# Designing a nanobody against sorting nexin-17

The target is sorting nexin-17, a protein that helps recycle membrane proteins from endosomes. The site combines a strand, a neighbouring helix and nearby loops. All structures and effects here come from computation, with no experiment behind them.

Target sequence: MRSLLQAVSDIERGWVQVNKEQLRQLKSLQEKVSKKEFIQLAQTLKYYGYLKFEPCITDFPEKGCQVIVSAGNNELNFQVKLPSEQMKEGSFKVTRMRCWRVTSSVPFSNGSGSPNKSEARLELAFEYLMSKDRLQWITISSPQAIMMSICLQSMVDELMVKKSGGSIKKVRDGRARGST

Starting nanobody: QVQLVESGGGLVQAGGSLRLSCAASGRTFRIPVMGWFRQAPGKEREIVGAIYLTTGSTYYADSVRGRVTISRDYAQNTVYLQMNSLKPEDTAVYYCAASELNLVGLDPIATGMEYWGQGTQVTVSS

The two are predicted to dock like this:
Amino acid sequence: MRSLLQAVSDIERGWVQVNKEQLRQLKSLQEKVSKKEFIQLAQTLKYYGYLKFEPCITDFPEKGCQVIVSAGNNELNFQVKLPSEQMKEGSFKVTRMRCWRVTSSVPFSNGSGSPNKSEARLELAFEYLMSKDRLQWITISSPQAIMMSICLQSMVDELMVKKSGGSIKKVRDGRARGST
Amino acid sequence: QVQLVESGGGLVQAGGSLRLSCAASGRTFRIPVMGWFRQAPGKEREIVGAIYLTTGSTYYADSVRGRVTISRDYAQNTVYLQMNSLKPEDTAVYYCAASELNLVGLDPIATGMEYWGQGTQVTVSS
């Protein structure tokens, strides 16, 4: 009983990201099935609707970390393998991103000045509000950087459609974010 | 280096329409966002709206929502600002702007544009 209530509480607090339909499914299962089946289902639904990318490299929390990035629910989720082999998970909310870019670099052949475009290395970098007034660039080195950028744009578009229907938050949010 | 040139400004009667153009040239290969801004005499420059060139998605300031439309020429690096139901308070110098960054929302767009045109005057007479 306590662990089921705690799992529901974690979902309602936003610790585990779900949509409305996933929440209804979890609440129905809370009433019908064992604690084990509920927890197993909740773990499989955490990233329902996310696009999971291939393993790649990030500089967060430190350079050279292996990461699995997933995009969905207005966020980028990082599953990071630290140098100590400890696994950590965290999310970067799109509403706290200021901007992003995709860049490429093209290596040169040995002894040649000619670039080899077939070996281009792609990097997505986004600027994130880590805390009040502290912006930090976070970088993902991935062949899928362009697809990540498309996912970010899709999530921004969804947020902007929602904001176009409300006026109070737009005015206050603009003034509250300051002049920068 | 990116260069932006606005055109299409002029004098128009209240209630009329005007279409502005912004042609981008130079190193335009990776410009994901462009926008329109305006500055009336004695006022600070303000955003009118923006377009993401990768998806065609558009954003508009509340002050002009429903009266303006931003579009682009799919085959070229040109964006347009269609303005309808013009009012004397729309009188301003209109600027085109662009960034190499995918700016997230109107506040970053308003403060983060890197390239600016010289502006085109729009005057709305009553």

Numbering is sequential along each chain, not by an antibody scheme. At the start, the binder's CDR3 loop lies along target residues M97 to R101, while CDR2 meets the helix bearing Q153, V156, D157 and M160. Every mutation is in the binder and is made on the running best.

## Trial 1

Problem: Binder G112, in CDR3, grazes target R98. Claim: G112→I is predicted to bind better than the running best. Agree or disagree?

Solution: Disagree; it is predicted to bind far worse, and no reliable pose emerges. The loop may need glycine's small size or flexibility.

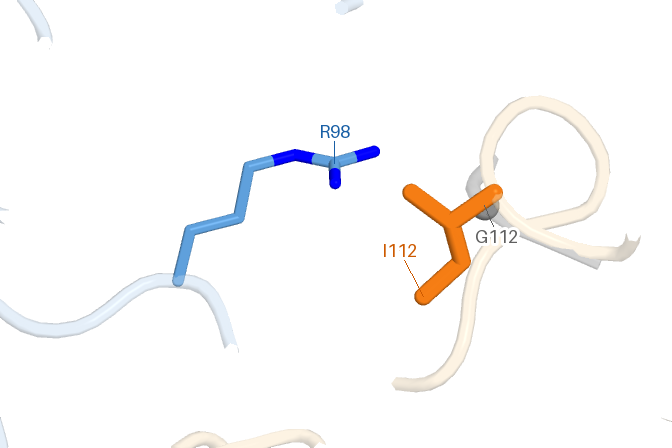
G112→I beside target R98, with the old side chain gray, the new one orange and target residues blue. The close-ups each come from a single predicted structure, whose polar contacts are dashed; the text goes by what most predictions agree on, which may be fewer bonds.

## Trial 2

Problem: In CDR3, L101 rests against target C99 and R101, and L106 against target M160. Only predicted improvements fit the budget. Does L101→Y with L106→P qualify?

Solution: It qualifies; predicted binding goes up, and both mutations carry forward. Y101 keeps leucine's partners and adds target W137, while P106 still meets M160. The pose shifts: binder E100 gains a salt bridge to target R101, and binder T55 leaves target Q153. The broad aromatic ring and a stiffer loop may help, but their effects cannot be separated.

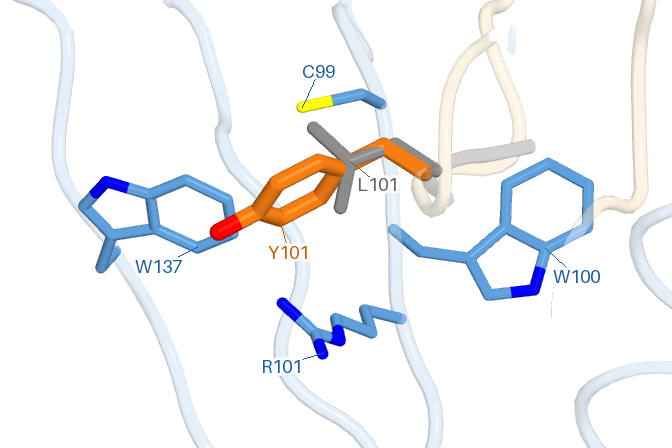
L101→Y with target C99, W100, R101 and W137.

## Trial 3

Problem: S57 in CDR2 hydrogen-bonds to target D157, and L103 in CDR3 brushes target R98 and C99. Is the variant with S57→V and L103→G predicted to be the better binder?

Solution: No, it is predicted far worse, with no dependable pose. Valine cannot offer the aspartate a hydroxyl, and glycine may loosen CDR3; either could be responsible.

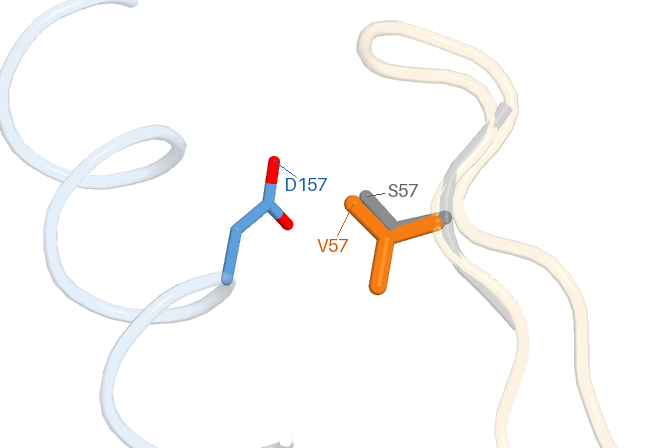
S57→V beside target D157.

## Trial 4

Problem: T111 in CDR3 hydrogen-bonds to target R98. True or false: with T111→I, predicted binding falls below the running best.

Solution: True, by a wide margin. I111 makes no lasting target contact. As the pose moves, hydrogen bonds from binder R65 to the target S164 backbone and from binder N102 to target W100 disappear. A larger, nonpolar side chain probably fits poorly beside the arginine.

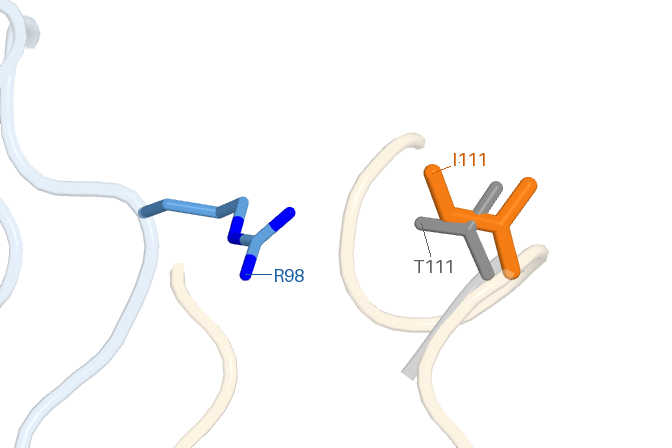
T111→I beside target R98.

## Trial 5

Problem: Again, binder T111 hydrogen-bonds to target R98. In your opinion, does T111→Y push predicted affinity up or down?

Solution: Far down. Y111 finds no stable partner, the pose shifts, and binder R65 again loses its bond to target S164. Tyrosine has a hydroxyl, but much farther from the backbone. Both substitutions suggest that this position suits a small side chain.

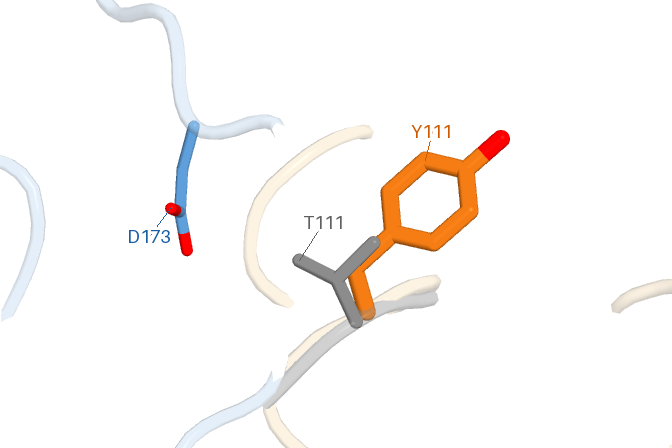
T111→Y with target D173.

## Trial 6

Problem: N102 in CDR3 pairs backbone to backbone with target W100, packs against it and makes a further hydrogen bond to it. Claim: N102→R is predicted to beat the running best. Agree or disagree?

Solution: Disagree; predicted binding is far worse, and the binder cannot be placed with confidence. A long, charged arginine may not fit where the compact amide sits.

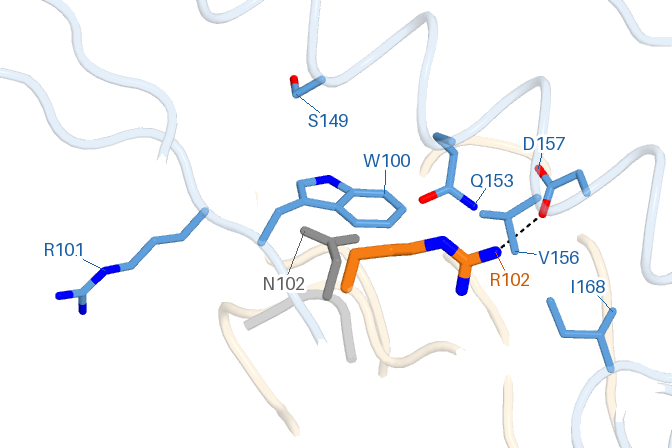
N102→R with target residues including W100, R101, Q153 and V156.

## Trial 7

Problem: Binder N102 bonds to and packs against target W100, while binder G112 skims target R98. Does N102→D with G112→L earn a place in a budget reserved for predicted gains?

Solution: It doesn't; predicted binding drops sharply, leaving no trustworthy pose. Aspartate exchanges a hydrogen-bond donor for a negative charge, and leucine adds bulk where isoleucine fared badly. Either change could be enough.

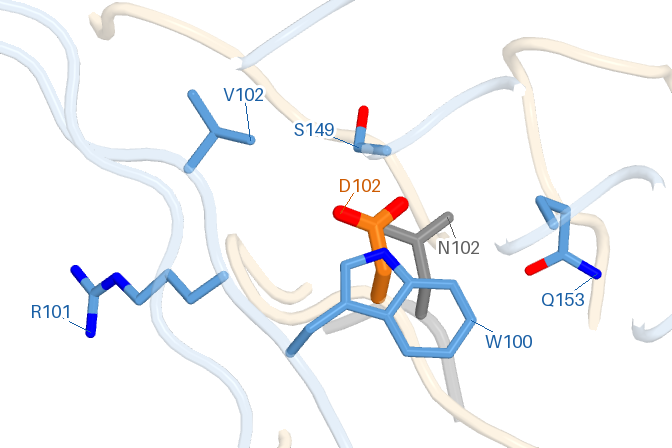
N102→D with target W100, R101, V102, S149 and Q153.

## Trial 8

Problem: P108 in CDR3 lies against target R98. Is the P108→N variant predicted to be the better binder?

Solution: Yes, predicted better, so it becomes the running best. N108 keeps the packing and adds hydrogen bonds to the backbone of target M97 and R98, which proline cannot donate. These may outweigh the bond between binder T111 and target R98, which is lost as the pose adjusts.

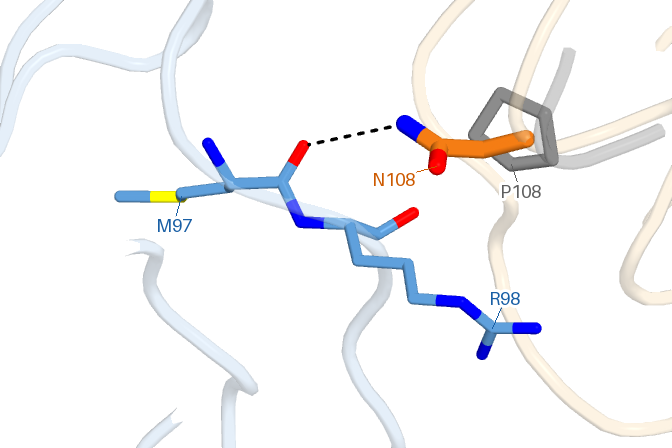
P108→N with target M97 and R98.

## Trial 9

Problem: In CDR3, E100 forms a salt bridge with target R101, and N108 bonds to the backbone of target M97 and R98. True or false: with E100→A and N108→I, the binder is predicted to bind less well than the running best.

Solution: True, modelled binding is weaker, and the pose changes. A100 hardly reaches R101, and I108 keeps only the packing on R98. Losing the polar contacts probably matters, though each mutation's share is unknown.

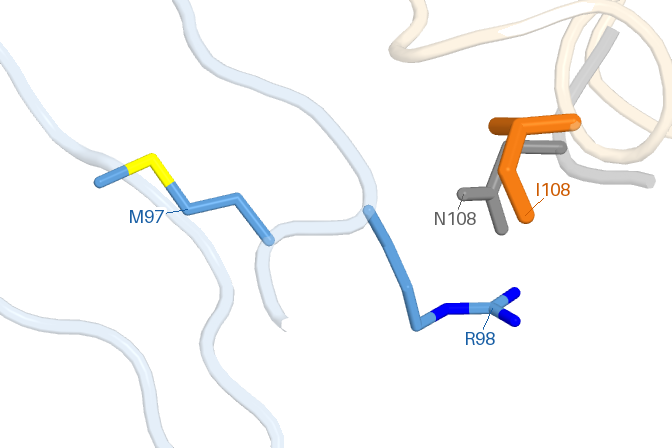
N108→I with target M97 and R98.

## Trial 10

Problem: Binder Y101 packs against target C99, R101 and W137, and binder P106 against target M160. Which way do Y101→T and P106→L together move predicted affinity?

Solution: Down. In the shifted pose, T101 only grazes target C99 and W100, L106 scarcely meets M160, and binder E100 loses its salt bridge. Threonine seems too short to cover tyrosine's patch, but the return to leucine may also contribute.

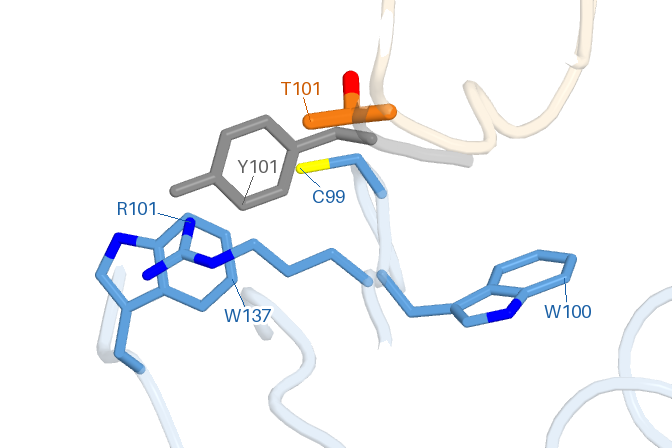
Y101→T with target C99, W100, R101 and W137.

## Trial 11

Problem: Y52 in CDR2 rests on target Q153, V156 and M160. Claim: Y52→G is a better predicted binder than the running best. Agree or disagree?

Solution: Disagree; it is predicted to bind worse. G52 holds no consistent target contact, and the pose moves. Removing the ring likely leaves a partly hydrophobic helix face uncovered.

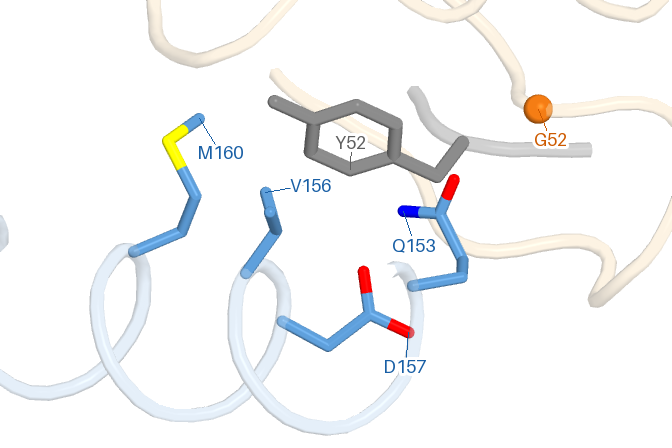
Y52→G with target Q153, V156, D157 and M160.

## Trial 12

Problem: V33 in CDR1 has no persistent contact with the target. With budget only for predicted improvements, does V33→Q qualify?

Solution: It qualifies; predicted binding rises, and Q33 carries forward. Glutamine makes no persistent contact either. The pose shifts, and binder Y52 and T55 lose contacts with target V156 and D157, respectively. The contacts do not explain this gain.

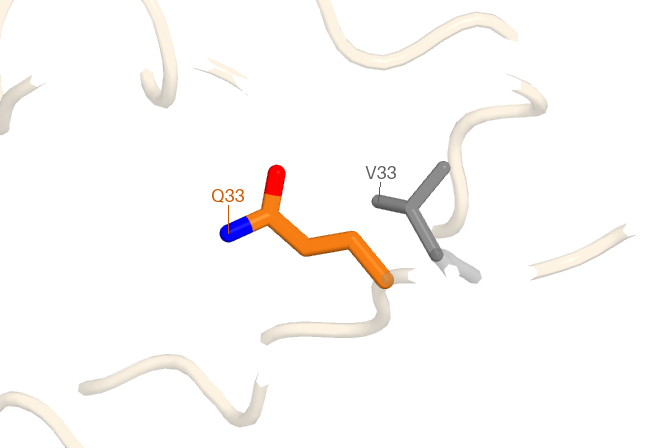
V33→Q, with no target residue close enough to be drawn.

## Trial 13

Problem: V104 in CDR3 packs against target M97, R98, W100 and V156, and pairs with the R98 backbone. Is V104→I predicted to be the better binder?

Solution: No, predicted comparable, so valine stays. I104 keeps those contacts and adds target C99, while a pose shift brings binder Y52 against target W100. This largely hydrophobic spot seems to accept either branched side chain.

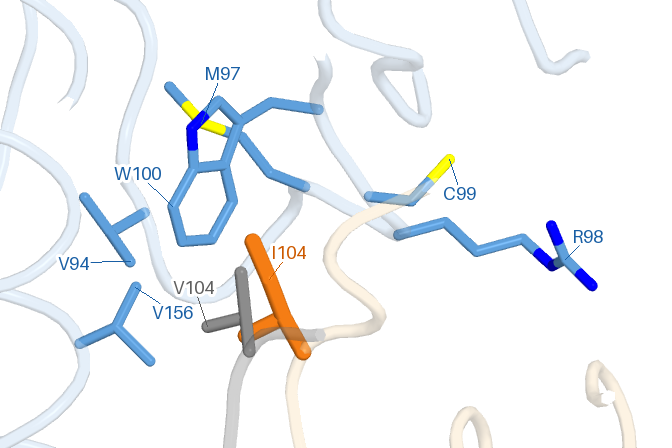
V104→I with target V94, M97, R98, C99, W100 and V156.

## Trial 14

Problem: Binder N102 and V104 pair with the backbone of target W100 and R98, respectively, and pack against the strand. True or false: with N102→H and V104→P, predicted binding no longer matches the running best.

Solution: True, it is predicted to bind less well, in an altered pose. H102 keeps the pairing and packing but loses asparagine's additional bond to the W100 backbone. P104, lacking a backbone NH, loses its pairing with R98 and also leaves target M97. Either loss could weaken the hold on the strand.

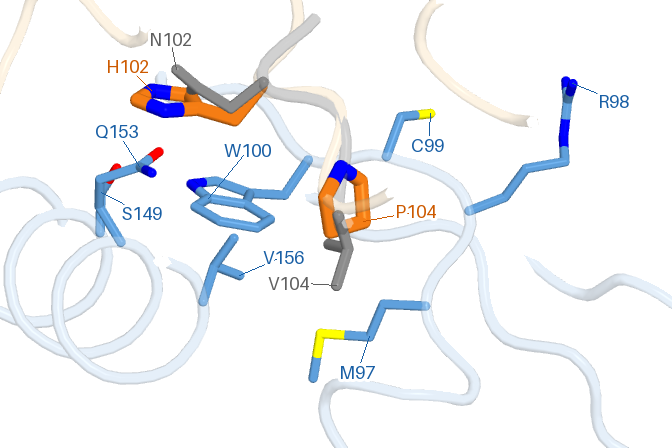
N102→H and V104→P with target residues including M97, R98, W100 and V156.

## Trial 15

Problem: T55 in CDR2 leans on target Q153. Would you expect T55→R to raise or lower predicted affinity?

Solution: Neither, it seems, and threonine stays. R55 packs against target I150 instead. Its charge finds no partner, so it probably just trades one modest contact for another.

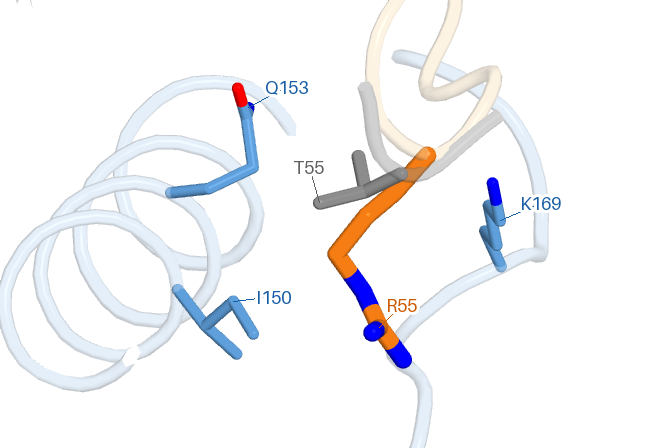
T55→R with target I150, Q153 and K169.

## Trial 16

Problem: In CDR3, L103 lightly touches target R98 and C99, and D107 has no regular target contact. Claim: L103→A with D107→E is predicted to outdo the running best. Agree or disagree?

Solution: Disagree; predicted binding is about equal, and neither mutation is kept. The pose shifts, with A103 brushing target R98, C99 and W100 and E107 still unengaged. Neither side chain appears to contribute much.

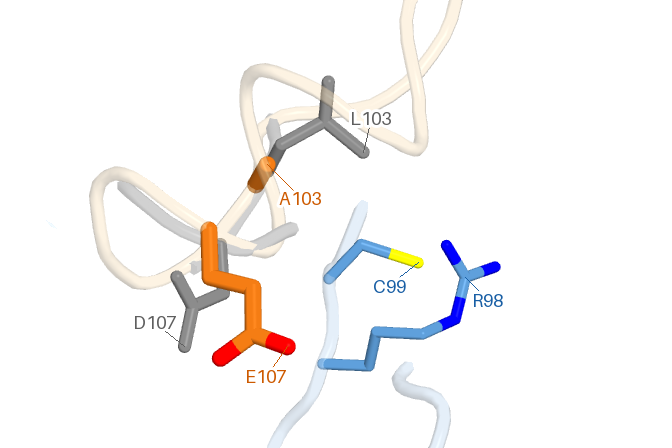
L103→A and D107→E with target R98 and C99.

## What this target wants from a binder

The overall best design comes from trial 12 and carries V33→Q, L101→Y, L106→P and P108→N. It is predicted to bind far better than the start, with a confidently modelled interface.

Final nanobody: QVQLVESGGGLVQAGGSLRLSCAASGRTFRIPQMGWFRQAPGKEREIVGAIYLTTGSTYYADSVRGRVTISRDYAQNTVYLQMNSLKPEDTAVYYCAASEYNLVGPDNIATGMEYWGQGTQVTVSS

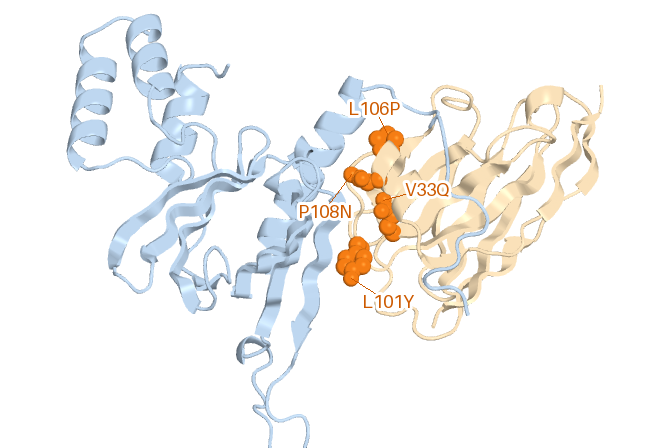
The final complex, with the target pale blue, the binder pale orange and side chains that differ from the start as orange spheres.

The predictions favor a CDR3 that pairs with the target strand: a compact, neutral asparagine at binder 102 against target W100, and valine or isoleucine at 104 against target R98. They favor tyrosine at 101 over target C99, R101 and W137, tested only alongside proline at 106. Asparagine is preferred at 108, although only its packing on R98 persists in the final model.

Along the target helix, the favored design uses aromatic Y52 on Q153 and M160, the S57 hydroxyl at D157, and Y59 on M160 and the following loop. Binder framework residues E44 and R45 also meet target K170 and V171. Glutamine at binder 33 is favored for reasons that remain unclear, while 55, 103 and 107 tolerate some change.

The predictions disfavor bulk at binder 111 and 112, arginine at 102 and loss of the ring at 52. Paired mutations also suggest caution about removing the polar groups at 57, 100 and 108, shrinking 101, or placing proline at 104.